# Varying a minibinder against a Legionella coiled coil protein

The target was a coiled coil protein from Legionella, or possibly one domain of it.

Target sequence: MNNASDNQSQEELTHFDERTPQSIIQLDRKLREMKSEVEMKLNDPSSYTGDDKEVYFQKLAKLSEEINEAIKSLEALVKMVDIQDEEFKKDFYESDVMKEFNESVTKSFDKLPE

Starting binder sequence: SLADDHIKGLELMKGFSPEIIEHLYKIAMAAIKFEGIMLGDPEEDENERRLEKVYDKLMAEAAARQ

Computed backbone of the complex, before any changes:
Amino acid sequence: MNNASDNQSQEELTHFDERTPQSIIQLDRKLREMKSEVEMKLNDPSSYTGDDKEVYFQKLAKLSEEINEAIKSLEALVKMVDIQDEEFKKDFYESDVMKEFNESVTKSFDKLPE
Amino acid sequence: SLADDHIKGLELMKGFSPEIIEHLYKIAMAAIKFEGIMLGDPEEDENERRLEKVYDKLMAEAAARQ
Repeated sequence: MNNASDNQSQEELTHFDERTPQSIIQLDRKLREMKSEVEMKLNDPSSYTGDDKEVYFQKLAKLSEEINEAIKSLEALVKMVDIQDEEFKKDFYESDVMKEFNESVTKSFDKLPE
Repeated sequence: SLADDHIKGLELMKGFSPEIIEHLYKIAMAAIKFEGIMLGDPEEDENERRLEKVYDKLMAEAAARQ
């Protein structure tokens, strides 16, 4: 039977539910993609050919930590907003402010050339 | 610039709680640093300082509302 697979799927979605806006789910995905890109560069010493190679990789390591903190902050933000009443949640998630913020972060990743 | 977009987005958080502002600040700062380091933006340090100034202003205004 497939009960273990079903439980595993539910656990992967416990932070966000069906009422979480797709823009927030997409932002979480983009932050995790940003982290993966940084870690890919960290694991490839030939990825940087400029001066001060050691400083560059130190900056990458720090950046990876800061993206992890950003991912945790997004999760904490969603949890904090989701306990508010429905009027606050709607005003927050549908605000032009949150829409612009999500779009700006998404654009940062899309500009990375391969 | 994308850094200007992040800073503009944070400035629009005027009136939100300090906790919400702080979380959005961490996300915006990570995005600015990603652009500077991965895309090679020479103005990255200045963009970080600009974002930090907006954050400090928002937090001071939030404290004054208390």

Nothing here was measured: the structures were computed, and every binding outcome was inferred from them.

## Around target V97, L77 and F92

Round 1 made the substitution L12A in the binder's first helix, and predicted affinity increased. Leucine and alanine both rested against target V97, so the contacts did not reveal why the smaller side chain did better. This variant became the baseline, the best design so far and the parent of the next round.

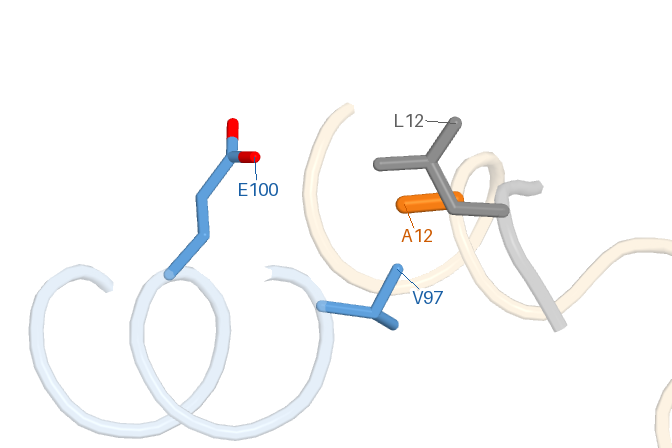
Binder L12A beside target V97 and E100, with the old side chain in gray, the new one in orange and target residues in blue. Here and below, any dashes link polar atoms that lie close in one sampled model; a bond that most other predictions lack is treated as absent in the text.

Round 2 combined H23N and L24M in the binder's second helix with R50K in its third, leaving predicted affinity about the same. Asparagine kept histidine's hydrogen bond to target S73 and its contact with L77, but lost A76. Methionine added target L77 to leucine's contacts with M98 and F101, while binder position 50 made no lasting contact in either form. None was kept.

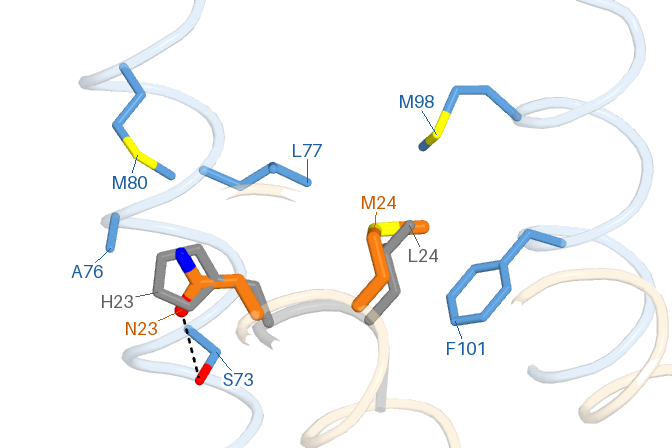
Binder H23N and L24M with target S73, A76, L77, M80, M98 and F101.

In round 3, F16Q in the loop after the binder's first helix had a neutral predicted effect. Phenylalanine had packed against target F92, whereas glutamine only grazed F88 and F92, and binder H23 lost its hydrogen bond to target S73. The aromatic ring seemed dispensable, but the baseline stayed as it was.

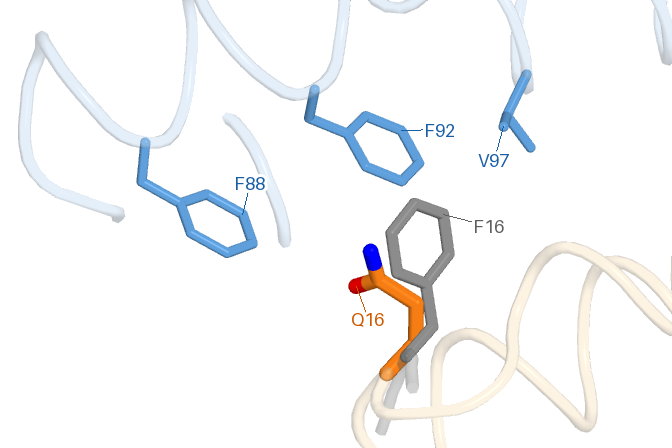
Binder F16Q near target F88, F92 and V97.

## The far half of the binder's second helix

Round 4 introduced A30Y, and the predicted effect was negative. Alanine had touched target I67, and tyrosine also reached M34, L63, E66 and A70. Further along, the hydrogen bond from binder H23 to target S73 disappeared. More contact need not mean a better fit: the ring probably crowded a place where the helices lay close together. Alanine stayed.

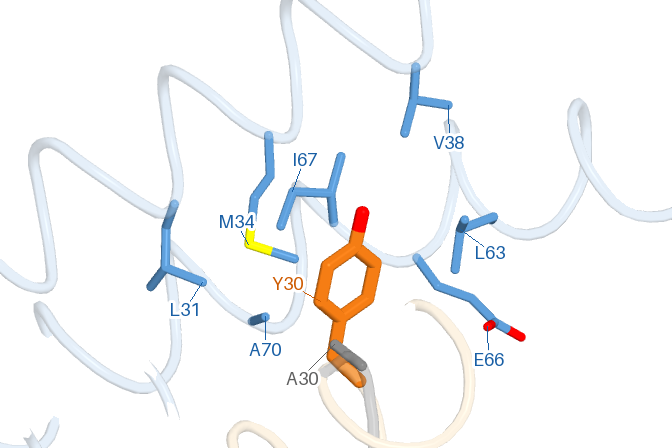
Binder A30Y among target M34, L63, E66, I67 and A70.

With A12E, K26E and M38Q together in round 5, predicted affinity decreased. Binder position 12 still met target V97, and position 26 remained marginal. The clearest change was at binder position 38, where methionine's packing against target E37, V38, K41 and L112 gave way to a hydrogen bond with K41. Losing that nonpolar contact may have been costly, although the added negative charges could also have mattered. All three were discarded.

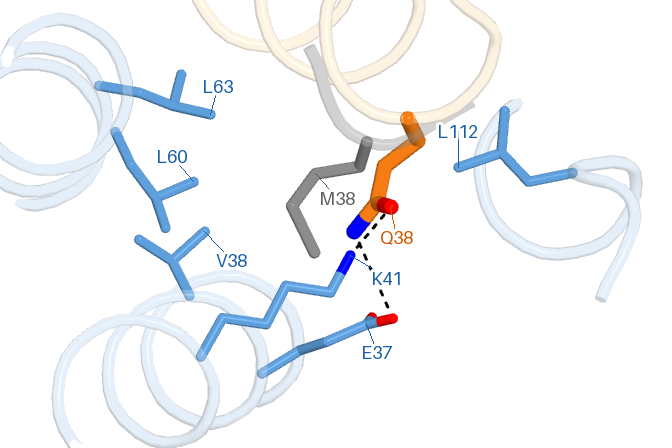
Binder M38Q with target E37, V38, K41 and L112.

L39S, in round 6, left predicted affinity essentially unchanged. Leucine had lain against target K111, L112 and P113, at the very end of the chain, and serine held on to none of them. This edge of the interface apparently contributed little. The baseline retained leucine.

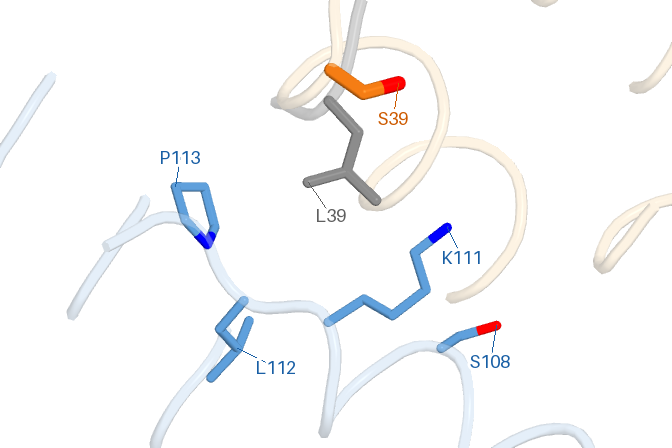
Binder L39S near target S108, K111, L112 and P113.

## The target's V97 patch and the helix bearing its S73

Round 7 brought together A12L, M13A and F16Q, with a positive predicted effect. The restored leucine touched target D96, V97 and E100. Binder M13 had packed against target V97, M98 and F101, but alanine only brushed V97, and binder Q16 scarcely reached target F92.

The contacts offered no clear explanation. Because leucine had fared worse than alanine in round 1 and F16Q alone had been neutral, M13A was a plausible contributor, but it was never tested alone. All three entered the new baseline.

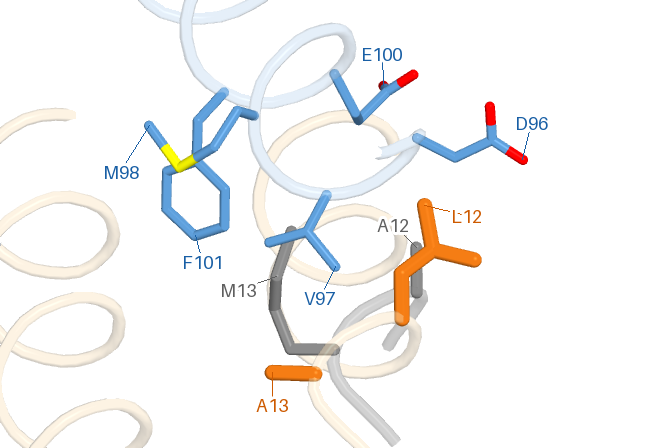
Binder A12L and M13A with target D96, V97, M98, E100 and F101.

Round 8 tried A30L, and predicted affinity decreased sharply. Leucine pressed against target M34, L63 and E66 as well as alanine's partner I67, while binder I27 and I37 lost target A70 and L60, respectively. An aromatic and an aliphatic replacement had now both fared worse, suggesting that size was the difficulty. The baseline kept A30.

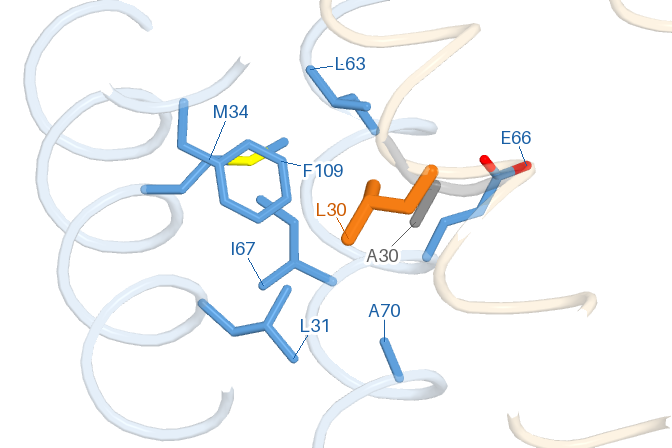
Binder A30L among target M34, L63, E66 and I67.

For H23F in round 9, the predicted effect was strongly negative. Phenylalanine stayed against target S73 and L77 and exchanged A76 for L74, but it could not hydrogen-bond to S73. Covering a hydroxyl with a larger, nonpolar ring may explain the loss. The missing bond alone probably did not, since it had also vanished in round 3 without penalty. Histidine was retained.

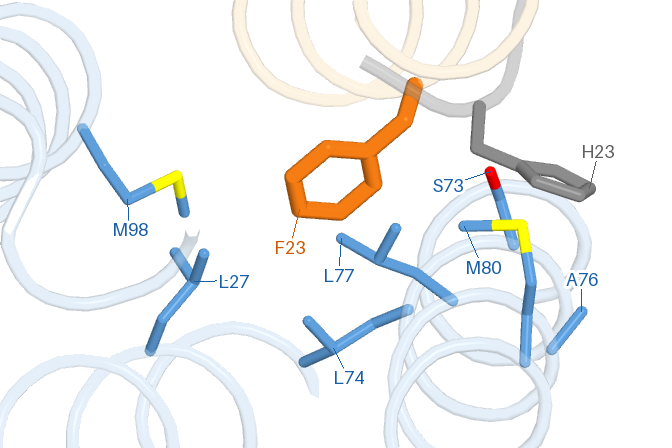
Binder H23F beside target S73, L74, A76 and L77.

Round 10 made L12R, Q16I and I37F, which together decreased predicted affinity. Arginine formed salt bridges with target D96 and E100, where leucine had simply packed. Isoleucine, like glutamine before it, hardly met the target. Phenylalanine added target Y56 to the existing contacts with K59, L60 and L63. Meanwhile, binder I20 lost target L77 and binder I27 lost target F101. Exposed salt bridges often repay little because water competes for the charges, but no single substitution could be blamed, and the set was dropped.

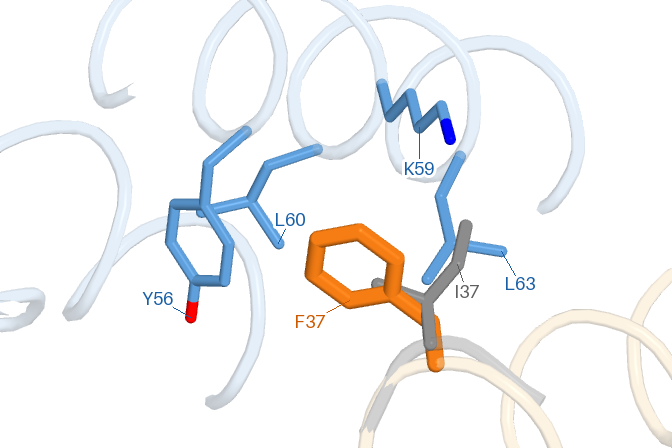
Binder I37F against target Y56, K59, L60 and L63.

Predicted affinity held steady with L24R in round 11. Leucine had contacted target L77, V97 and F101, and arginine lay against L77 and F92. Its long hydrocarbon stem may have stood in for leucine, but the substitution was not adopted.

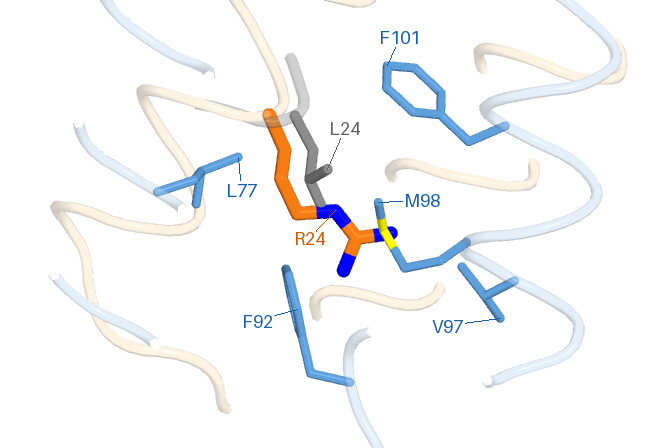
Binder L24R with target L77, F92, V97, M98 and F101.

## The middle of the binder's first helix

Round 12 tested K8Y, and the predicted effect was negligible. Lysine had only skimmed target E100, so there was no salt bridge to lose. Tyrosine packed against that glutamate without evident benefit, and the baseline was unchanged.

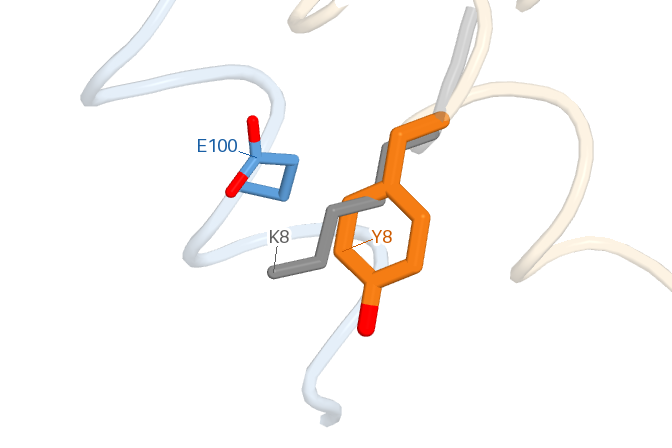
Binder K8Y beside target E100.

Round 13 tested G9F, and predicted affinity increased. Glycine, having no side chain, had made only glancing contact with target V97, E100 and F101. Phenylalanine reached target F92, M98 and F101, probably filling a hydrophobic space against those aromatic and sulfur-containing side chains. Nearby, binder D5 took over from H6 in hydrogen-bonding to target S104 and lost its salt bridge to target K107. G9F was carried forward.

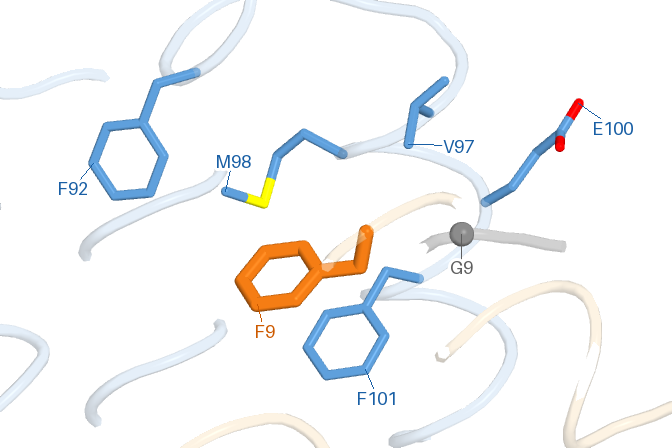
Binder G9F with target F92, V97, M98, E100 and F101.

## Along the binder's second helix

In round 14, D5N, L24I and F34E produced no appreciable change in predicted affinity. Asparagine lost the hydrogen bond to target S104 but removed a negative charge close to E100. Isoleucine preserved leucine's contacts with target L77 and F92. Glutamate kept target M34 and L63 while giving up the ring's contacts with E37, V38, F109 and L112. Relief of repulsion might have offset the lost packing, though the combination left that unresolved. The baseline stood.

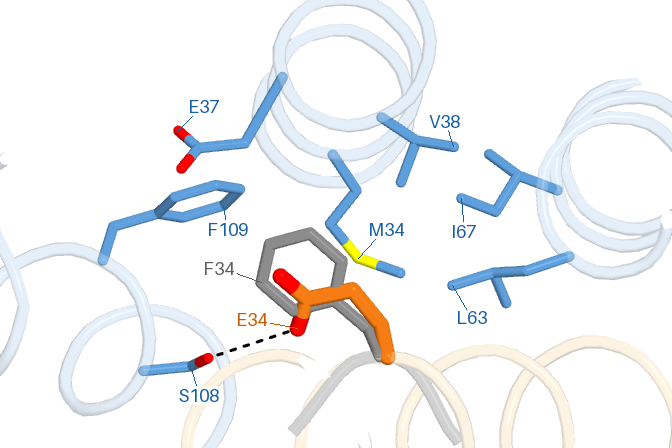
Binder F34E among target M34, E37, V38, L63 and F109.

The predicted effect of M38W in round 15 was neutral. Tryptophan kept methionine's contacts with target K41 and L112 and traded E37 and V38 for K111 and P113. This end of the helix seemed able to accommodate a different large, nonpolar side chain. Methionine remained in the baseline.

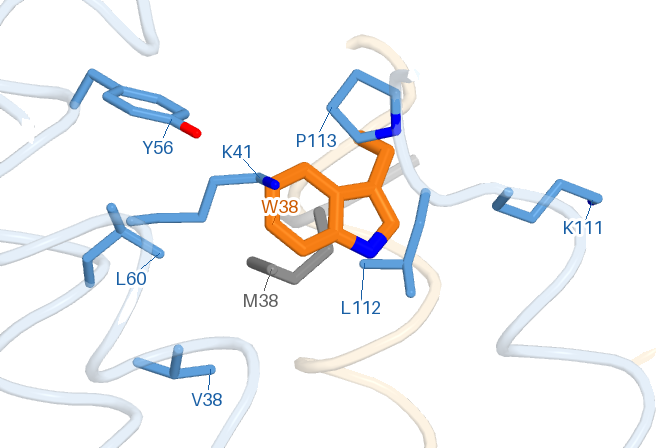
Binder M38W with target V38, K41, K111, L112 and P113.

Round 16 examined H23N alone, and predicted affinity stayed level. As in round 2, asparagine lost target A76 but preserved the hydrogen bond to S73 and the contact with L77. Set beside H23F, this suggested that a modestly sized polar group mattered more than a ring. H23N was not carried forward.

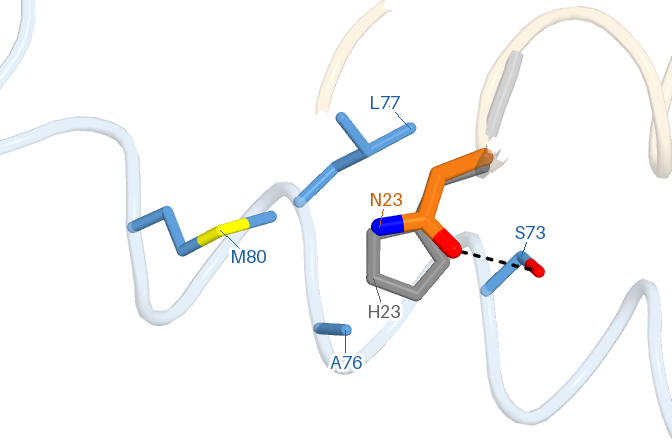
Binder H23N beside target S73, A76, L77 and M80.

Round 17 introduced K26L, with little effect on predicted affinity. Lysine's salt bridge to target E69 was lost, and leucine only grazed A70 and S73. The bridge therefore appeared to add little, and the baseline kept lysine.

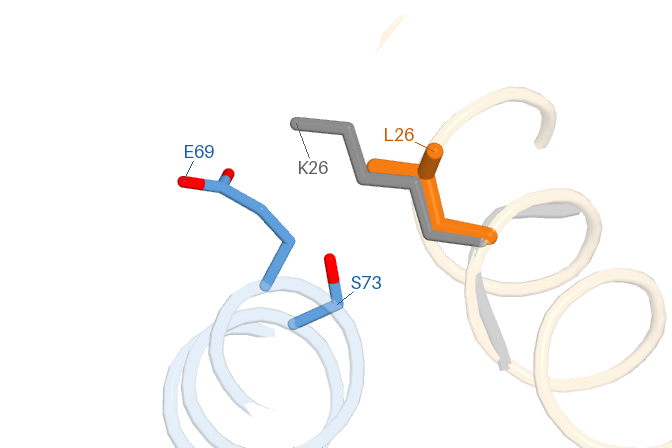
Binder K26L near target E69 and S73.

## The interface as a whole

The best design was the baseline from round 13. It differed from the start by G9F, M13A and F16Q, and its predicted affinity was much higher, with a confidently modelled interface.

Final binder sequence: SLADDHIKFLELAKGQSPEIIEHLYKIAMAAIKFEGIMLGDPEEDENERRLEKVYDKLMAEAAARQ

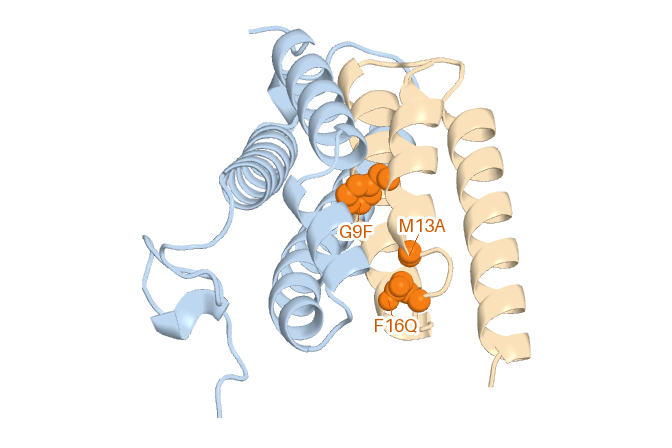
The whole final complex, with the target in pale blue, the binder in pale orange and side chains that differ from the start as orange spheres.

The predictions favored a binder with a large hydrophobic side chain at position 9, facing target F92, M98 and F101, in a background carrying A13 and Q16. On the binder's second helix, they favored a small residue at position 30 opposite target I67, and histidine or asparagine at position 23 opposite target S73. Methionine or tryptophan suited binder position 38. Binder I20, I27 and I37 supplied further nonpolar packing, although none was varied alone.

Binder positions 8, 16, 24, 26 and 39 tolerated the single substitutions tried. The predictions weighed most clearly against bulk at position 30 and phenylalanine at position 23. Charge at position 12, phenylalanine at 37 and glutamine at 38 warranted milder caution, having appeared only within combinations that decreased predicted affinity.